The target was a DUF4351 domain-containing protein from Nostocales, possibly a single domain of the full protein.

Target sequence: MNLSQAYLEWEQQTELRGVERGKEQERREIVENLLLARFGVLDSQLAAIVQPILNLPATEYAALLLQFSSLSREDLLARFG

Starting 84-residue minibinder: SMLRREIRKAREAQEKARRALEESRERLGDEEDYRQLEGILKAKERMLEEALRRAPELPPAEAVAILAQVARLFRYLPEFIQML

The two are predicted to dock like this:
């Protein structure tokens, strides 16, 4: 296993540990606020994808945030629903 | 403003990560290992550049959230290097 792969695996595990250590509430509020701001509502379908989004590896989460404005409600529900 | 503060934090995190990588070069000893970590850092830098380019087009709350996450990604690299 090369060093790049080791780093990415460690980063993923470290992000997950941070979530377990009580940073979840802050991150959850960020995602909830993004969905509400983007779609005007946080209904039961959108609320259900919050945790799957939070479970993304750190780099994938950052990539999702960068493209968030170009994703439709349907795209998000299909991917995480 | 909150956006300007988050930009400053992300750039500071980038600088610290690059400094940590450069300082580790002597200790790593293996040019391949250094090149692999530098590749990781450059990928994160590309994310920051994209975030900065997109920020003016986004609602402030979205721009802030993106920059905060990118800053967090930079802070992981020095932590990993410390374990080597």
């Amino acid at each position: 296993m090369n060093l790049s792969q080791a780093y990415l695996e460690w980063e993923q595990q470290t992000e997950l540990r941070g979530v377990e250590r009580g940073k979840e509430q802050e991150r959850r509020e960020i995602v909830e606020n993004l969905l509400l701001a983007r779609f005007g509502v946080l209904d039961s379908q959108l609320a259900a994808i919050v945790q799957p989004i939070l479970n993304l590896p750190a780099t994938e989460y950052a990539a999702l945030l960068l493209q968030f404005s170009s994703l439709s409600r349907e795209d998000l529900l299909a991917r995480f629903g | 403003s909150m956006l300007r503060r988050e930009i400053r934090k992300a750039r500071e995190a980038q600088e610290k990560a690059r400094r940590a990588l450069e300082e580790s070069r002597e200790r790593l000893g293996d040019e391949e290992d250094y090149r692999q970590l530098e590749g990781i850092l450059k990928a994160k830098e590309r994310m920051l550049e994209e975030a900065l380019r997109r920020a003016p087009e986004l609602p402030p709350a979205e721009a802030v959230a993106i920059l905060a996450q990118v800053a967090r990604l930079f802070r992981y690299l020095p932590e990993f290097i410390q374990m080597l």

The largely helical site included target residues Leu3, Tyr7, Trp10, Glu15, Leu34 and the stretch from Ala58 to Ser69, faced by binder helices 2 and 3. Nothing was made or assayed; all structures and outcomes were computed. Each mutant was built from and compared with the template, the best design up to that point.

## Mutant 1: L77V

Relative to the template, L77V made a better predicted binder, and it was kept. In helix 3, both leucine and the smaller valine packed against target Tyr7, so the contacts did not explain the gain.

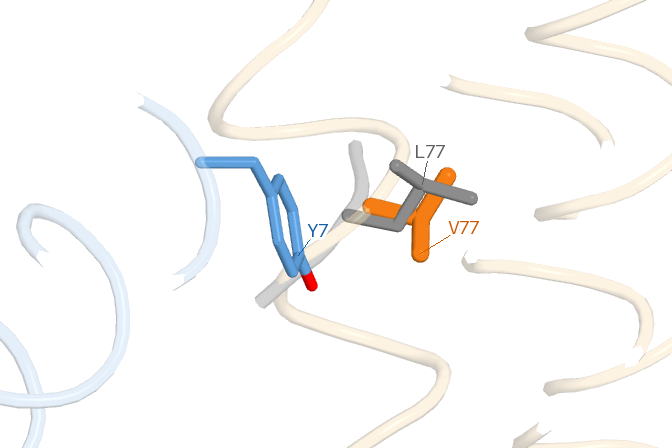
L77V beside target Tyr7, with the old side chain gray, the new one orange and target residues blue. Only one of the repeated predictions is pictured each time, with dashes for its possible hydrogen bonds; the text goes by what most predictions agree on, which may be fewer bonds.

## Mutant 2: D33P

When D33P was introduced, predicted binding held roughly steady, and the template stayed unchanged. Aspartate in helix 2 had rested on target Leu3, which proline only grazed. New contacts, from binder Leu84 to target Leu3 and binder Arg54 to target Ser69, may have compensated.

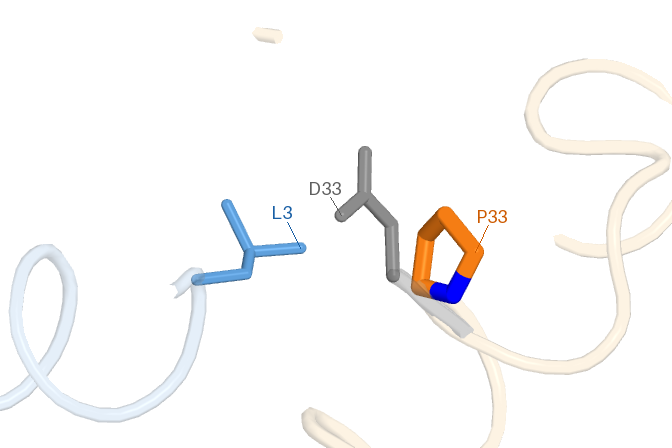
D33P beside target Leu3.

## Mutant 3: E50K, L58F, F80A

The computed verdict on E50K, L58F and F80A was greatly reduced binding, with no reliable pose, and they were discarded. Binder Glu50 had touched target Leu66, while binder Phe80 had covered target Leu3, Ala6, Tyr7 and Trp10. Losing that ring was a plausible cause, though not an isolated one.

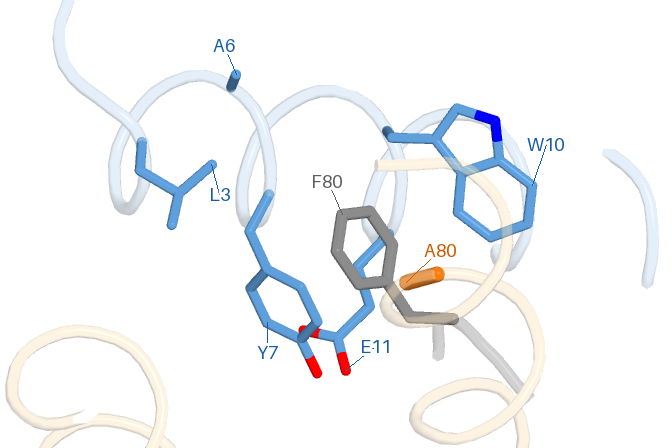
F80A with target Leu3, Ala6, Tyr7 and Trp10.

## Mutant 4: A51G, L73I, Y76L, F80L

Together, A51G, L73I, Y76L and F80L were expected to weaken the complex severely and were dropped. No dependable pose emerged. Both aromatic rings facing target Trp10 were gone, including binder Tyr76, whose hydrogen bond to target Glu15 leucine could not make. Glycine may also have loosened helix 2.

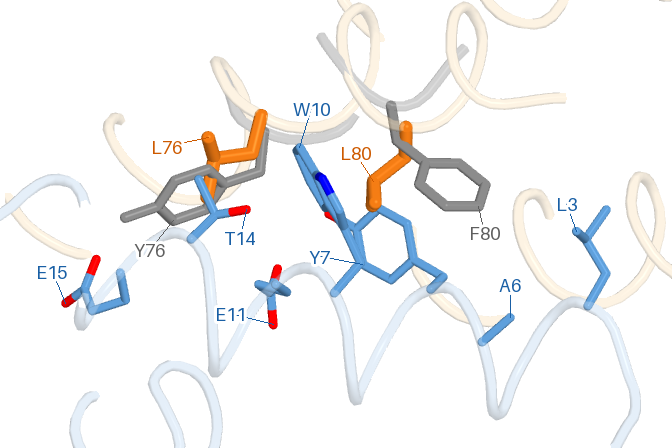
Y76L and F80L laid onto the template's pose, with target Tyr7, Trp10 and Glu15.

## Mutant 5: M47N

Relative to the template, M47N made a poorer predicted binder and was rejected. Methionine had reached from helix 2 to target Thr59, Ala62, Ala63 and Leu66. Asparagine, probably too short and polar for this patch, made no lasting contact. The pose shifted, and packing on target Leu34 and Leu65 was also lost.

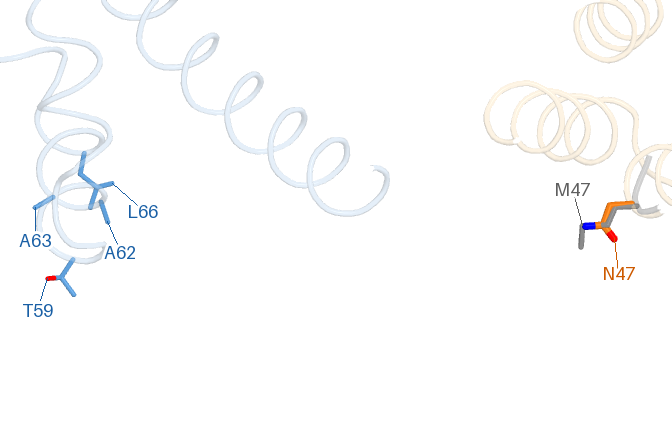
M47N with target Thr59, Ala62, Ala63 and Leu66.

## Mutant 6: I66L

When I66L was introduced, predicted binding improved, giving a new template. Both isomers packed on target Leu65 and Leu66, and binder Glu62 gained contact with target Phe68. Leucine, which does not branch next to the backbone, may have suited this position in helix 3 better.

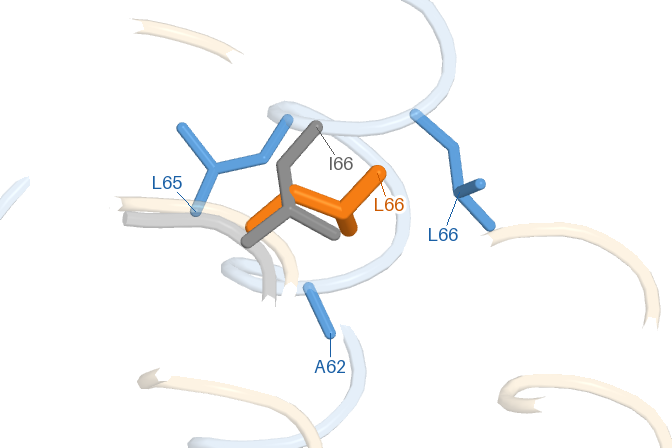
I66L with target Ala62, Leu65 and Leu66.

## Mutant 7: A61L, Q69W

The verdict on A61L with Q69W was much weaker predicted binding, without a credible pose; neither was retained. Binder Ala61 had been peripheral, but binder Gln69 had hydrogen-bonded to target Glu15 and the Ala58 backbone while lying against Tyr61, Ala62 and Leu65. Tryptophan may have been too bulky there.

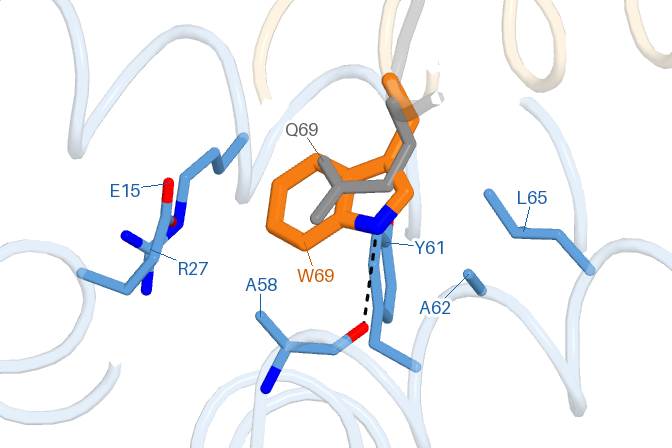
Q69W with target Glu15, Ala58, Tyr61, Ala62 and Leu65.

## Mutant 8: Q36N, Y76H, F80M

Q36N, Y76H and F80M were jointly expected to weaken the complex greatly and were set aside. The binder could not be placed reliably. Its Gln36 had hydrogen-bonded to the backbone of target Leu3 and Ser4. Shortening it, or changing either ring beside target Trp10, could have been responsible.

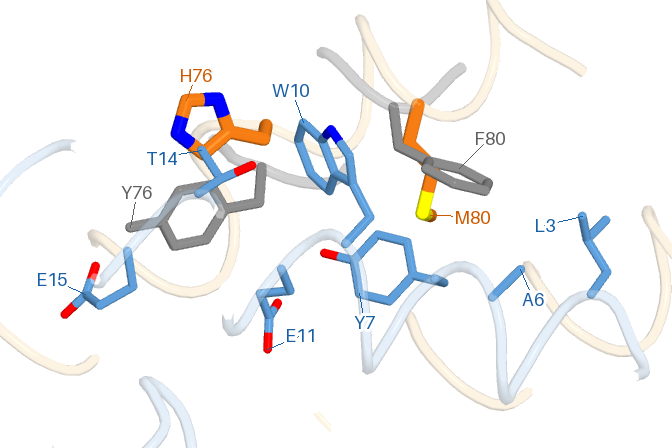
Y76H and F80M laid onto the template's pose, with target Tyr7, Trp10 and Glu15.

## Mutant 9: L58Y, V77I

Relative to the template, L58Y with V77I made a poorer predicted binder, so the pair was dropped. Where the loop leucine had brushed target Ser69, tyrosine packed on target Leu34 and hydrogen-bonded to the Leu65 backbone. Isoleucine still met target Tyr7. However, binder Lys44 and Gln69 lost hydrogen bonds to target Tyr7 and Ala58, respectively, perhaps outweighing the gains.

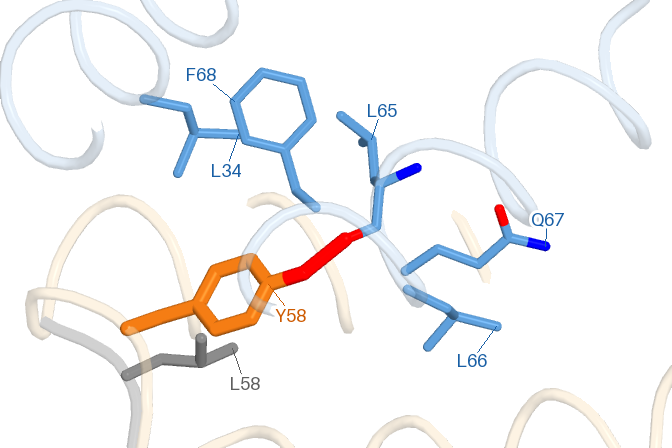
L58Y with target Leu34 and Leu65, the old binder laid onto the new pose.

## Mutant 10: L73N

When L73N was introduced, predicted binding declined, and leucine was retained. It had packed from helix 3 on target Ala58 and Thr59. Asparagine left Thr59 and hydrogen-bonded to the Ala58 backbone, while binder Gln69 lost its bond to that residue and binder Arg72 its salt bridge to target Glu15. The new polar contact apparently could not replace nonpolar packing.

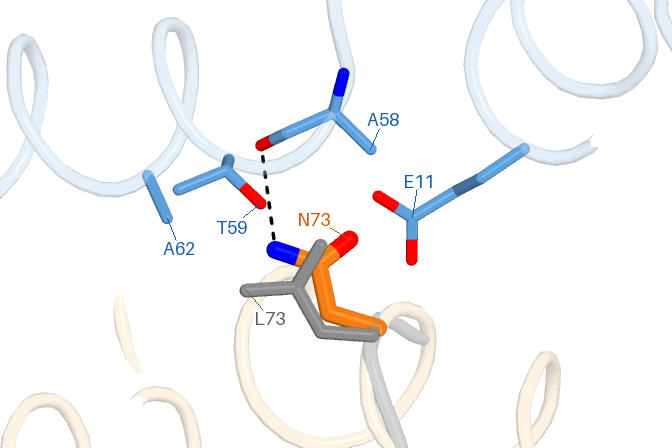
L73N with target Ala58, Thr59 and Ala62.

## Mutant 11: L73A

The computed verdict on L73A was sharply reduced binding, with no trustworthy pose, and it was rejected. A methyl group presumably could not fill the space against target Ala58 and Thr59. With the asparagine result, this suggested a need for nonpolar bulk.

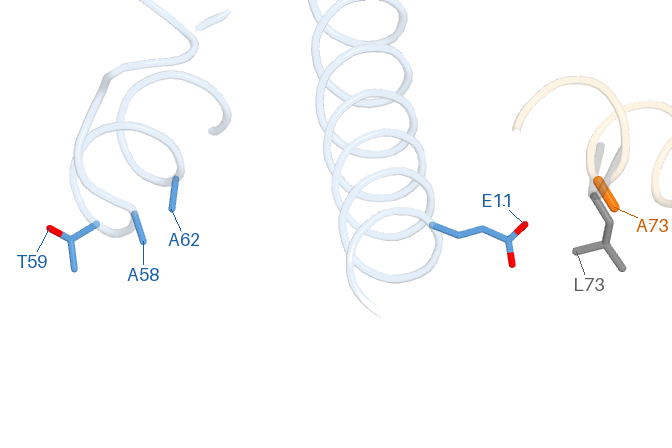
L73A with target Ala58, Thr59 and Ala62.

## Mutant 12: K44L, A51T, E62Q, Y76N

K44L, A51T, E62Q and Y76N were expected to weaken the complex severely, and none was kept. The pose was uncertain. Leucine could not reproduce the hydrogen bond to target Tyr7 or salt bridge to target Glu11 made by binder Lys44, and asparagine lacked the broad ring of binder Tyr76. Their separate effects remained unresolved.

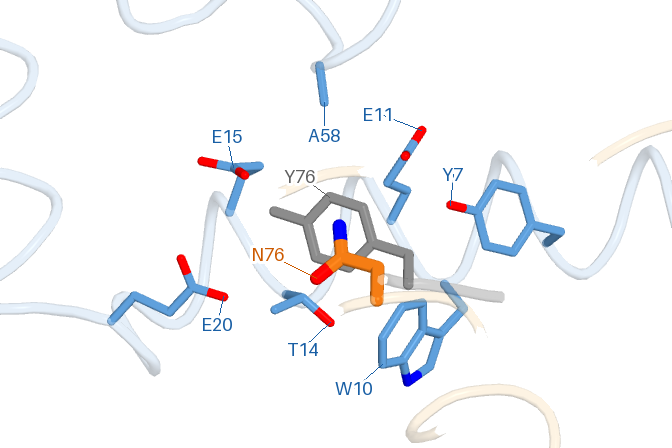
Y76N with target Trp10, Glu11, Thr14 and Glu15.

## Mutant 13: I40V, K42E, E50Q, P60S

Relative to the template, I40V, K42E, E50Q and P60S made a better predicted binder, and all were carried forward. In helix 2, Val40 kept contact with target Tyr7 but exchanged Leu8 for Ser4, and binder Gln50 still met target Leu66. Binder positions 42 and 60 made no persistent target contact. No single replacement could be credited.

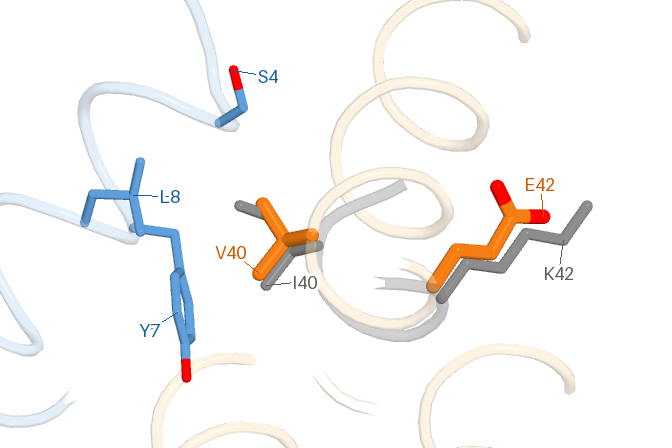
I40V and K42E, with target Ser4, Tyr7 and Leu8.

## Mutant 14: Y76I, E79V

When Y76I and E79V were introduced, predicted binding fell steeply, and both were discarded. Isoleucine kept contact with target Trp10 and Glu11 but lost Thr14 and Glu15, and binder Gln69 also lost its hydrogen bond to Glu15. Valine still met Trp10, making the loss of tyrosine's reach and hydroxyl the likelier cause.

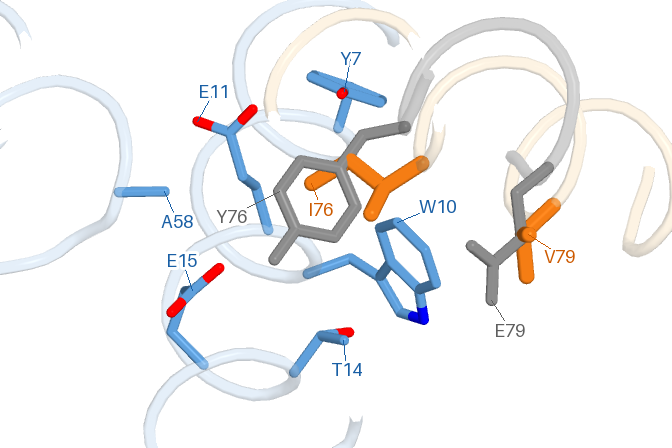
Y76I and E79V with target Trp10, Glu11, Thr14 and Glu15.

## Mutant 15: D33I, P78A

The verdict on D33I with P78A was improved predicted binding, and both entered the template. Isoleucine offered target Leu3 a nonpolar partner in place of a charged one. Alanine made no stable target contact but may have steadied helix 3. Binder Lys44 meanwhile traded its salt bridge with target Glu11 for packing on target Thr59.

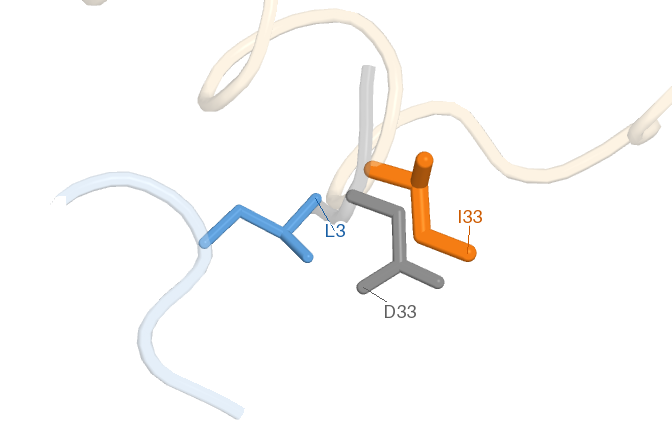
D33I beside target Leu3.

## Mutant 16: I33V, A65V, L66M

I33V, A65V and L66M were expected to strengthen the complex and were adopted. Binder Val33 remained on target Leu3, and binder Met66 on target Leu65 and Leu66. Binder Val65 packed on target Ile30 and Leu65, which alanine had hardly reached. This fuller nonpolar contact may have helped, although it was not tested alone.

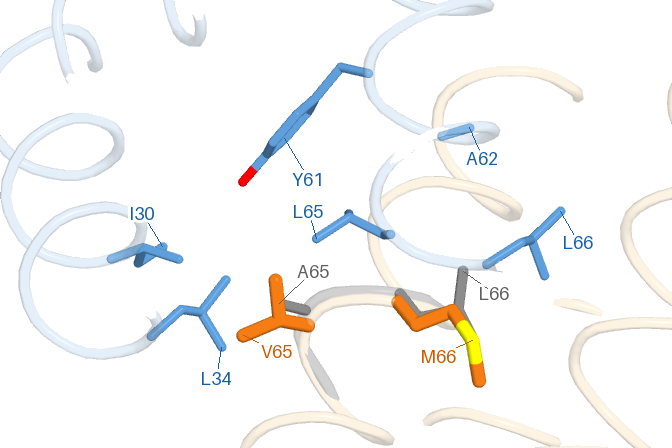
A65V and L66M with target Ile30, Leu34, Leu65 and Leu66.

## Mutant 17: E62D

Relative to the template, E62D made a far poorer predicted binder and was rejected. Glutamate in helix 3 had packed on target Leu34 and formed a salt bridge with target Arg38. Aspartate lost the bridge and scarcely reached Leu34, and binder Arg54 lost its hydrogen bond to target Ser69. With the charge unchanged, length appeared to matter.

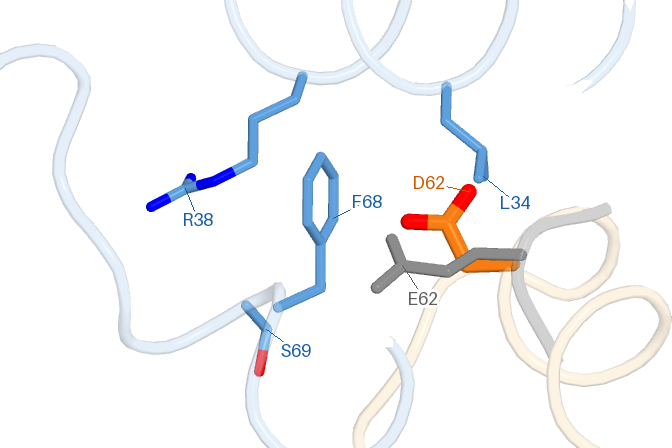
E62D with target Leu34, Arg38 and Ser69.

## Mutant 18: F80I

When F80I was introduced, predicted binding declined sharply, leaving no reliable pose, and phenylalanine was retained. Its ring had lain against target Ala6, Tyr7 and Trp10. This single replacement suggested that hydrophobicity alone was insufficient, consistent with the earlier mutants carrying alanine, leucine or methionine there.

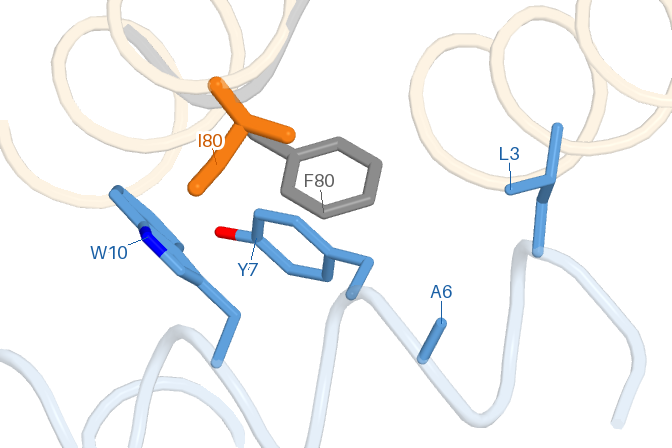
F80I laid onto the template's pose, with target Ala6, Tyr7 and Trp10.

## Mutant 19: Q36W, K44D, E79V, F80L

The computed verdict on Q36W, K44D, E79V and F80L was greatly reduced binding, and all were dropped. The binder adopted a different pose, with its Trp36 on target Leu66 rather than Leu3 and its Asp44 hydrogen-bonded to target Ser69. Binder Val79 still touched target Trp10, but binder Leu80 met neither Trp10 nor Tyr7. The new contacts apparently could not replace the old arrangement.

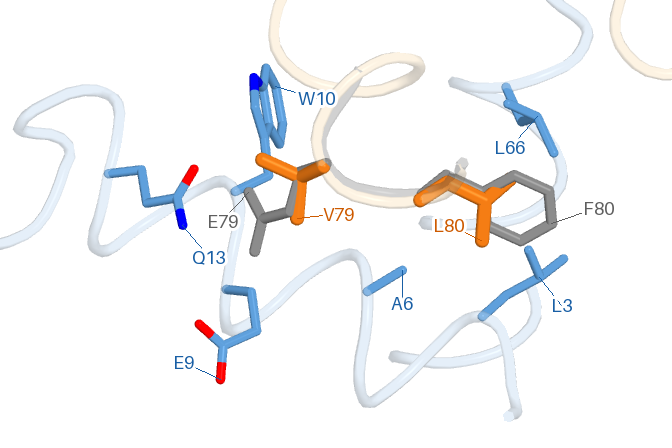
F80L and E79V with target Leu3, Ala6, Glu9, Trp10 and Leu66, the old binder laid onto the new pose.

## Final design

Mutant 16 was the best overall, with a confidently modelled interface and far better predicted binding than the start. It carried D33V, I40V, K42E, E50Q, P60S, A65V, I66M, L77V and P78A.

Final sequence: SMLRREIRKAREAQEKARRALEESRERLGDEEVYRQLEGVLEAKERMLEQALRRAPELPSAEAVVMLAQVARLFRYVAEFIQML

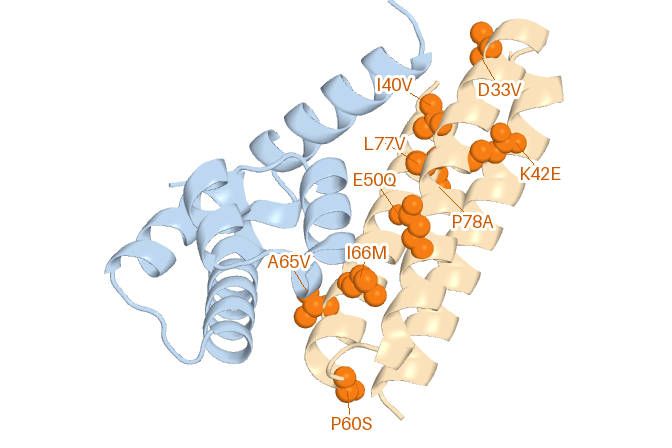
The final complex, target pale blue and binder pale orange, with side chains that differ from the start as orange spheres.

The predictions favored an aromatic face against target Tyr7 and Trp10, supplied by binder Phe80 and Tyr76, the latter also hydrogen-bonding to target Glu15. The case for Tyr76 rested on combined replacements only. They also favored nonpolar bulk at binder Met47 and Leu73, against the target surface from Ala58 to Leu66, and leucine or methionine at binder position 66. Valine was favored over leucine at binder position 77, and appeared at 33, 40 and 65 in improved combinations. Among the binder's polar residues, Glu62 appeared to need its full length to reach target Leu34 and Arg38, and Gln69 kept a hydrogen bond to the target Ala58 backbone in the final model.

The changes to avoid, according to the predictions, were replacing either aromatic ring, placing short or polar side chains at binder positions 47 and 73, shortening binder Glu62 and, less certainly, crowding binder position 69.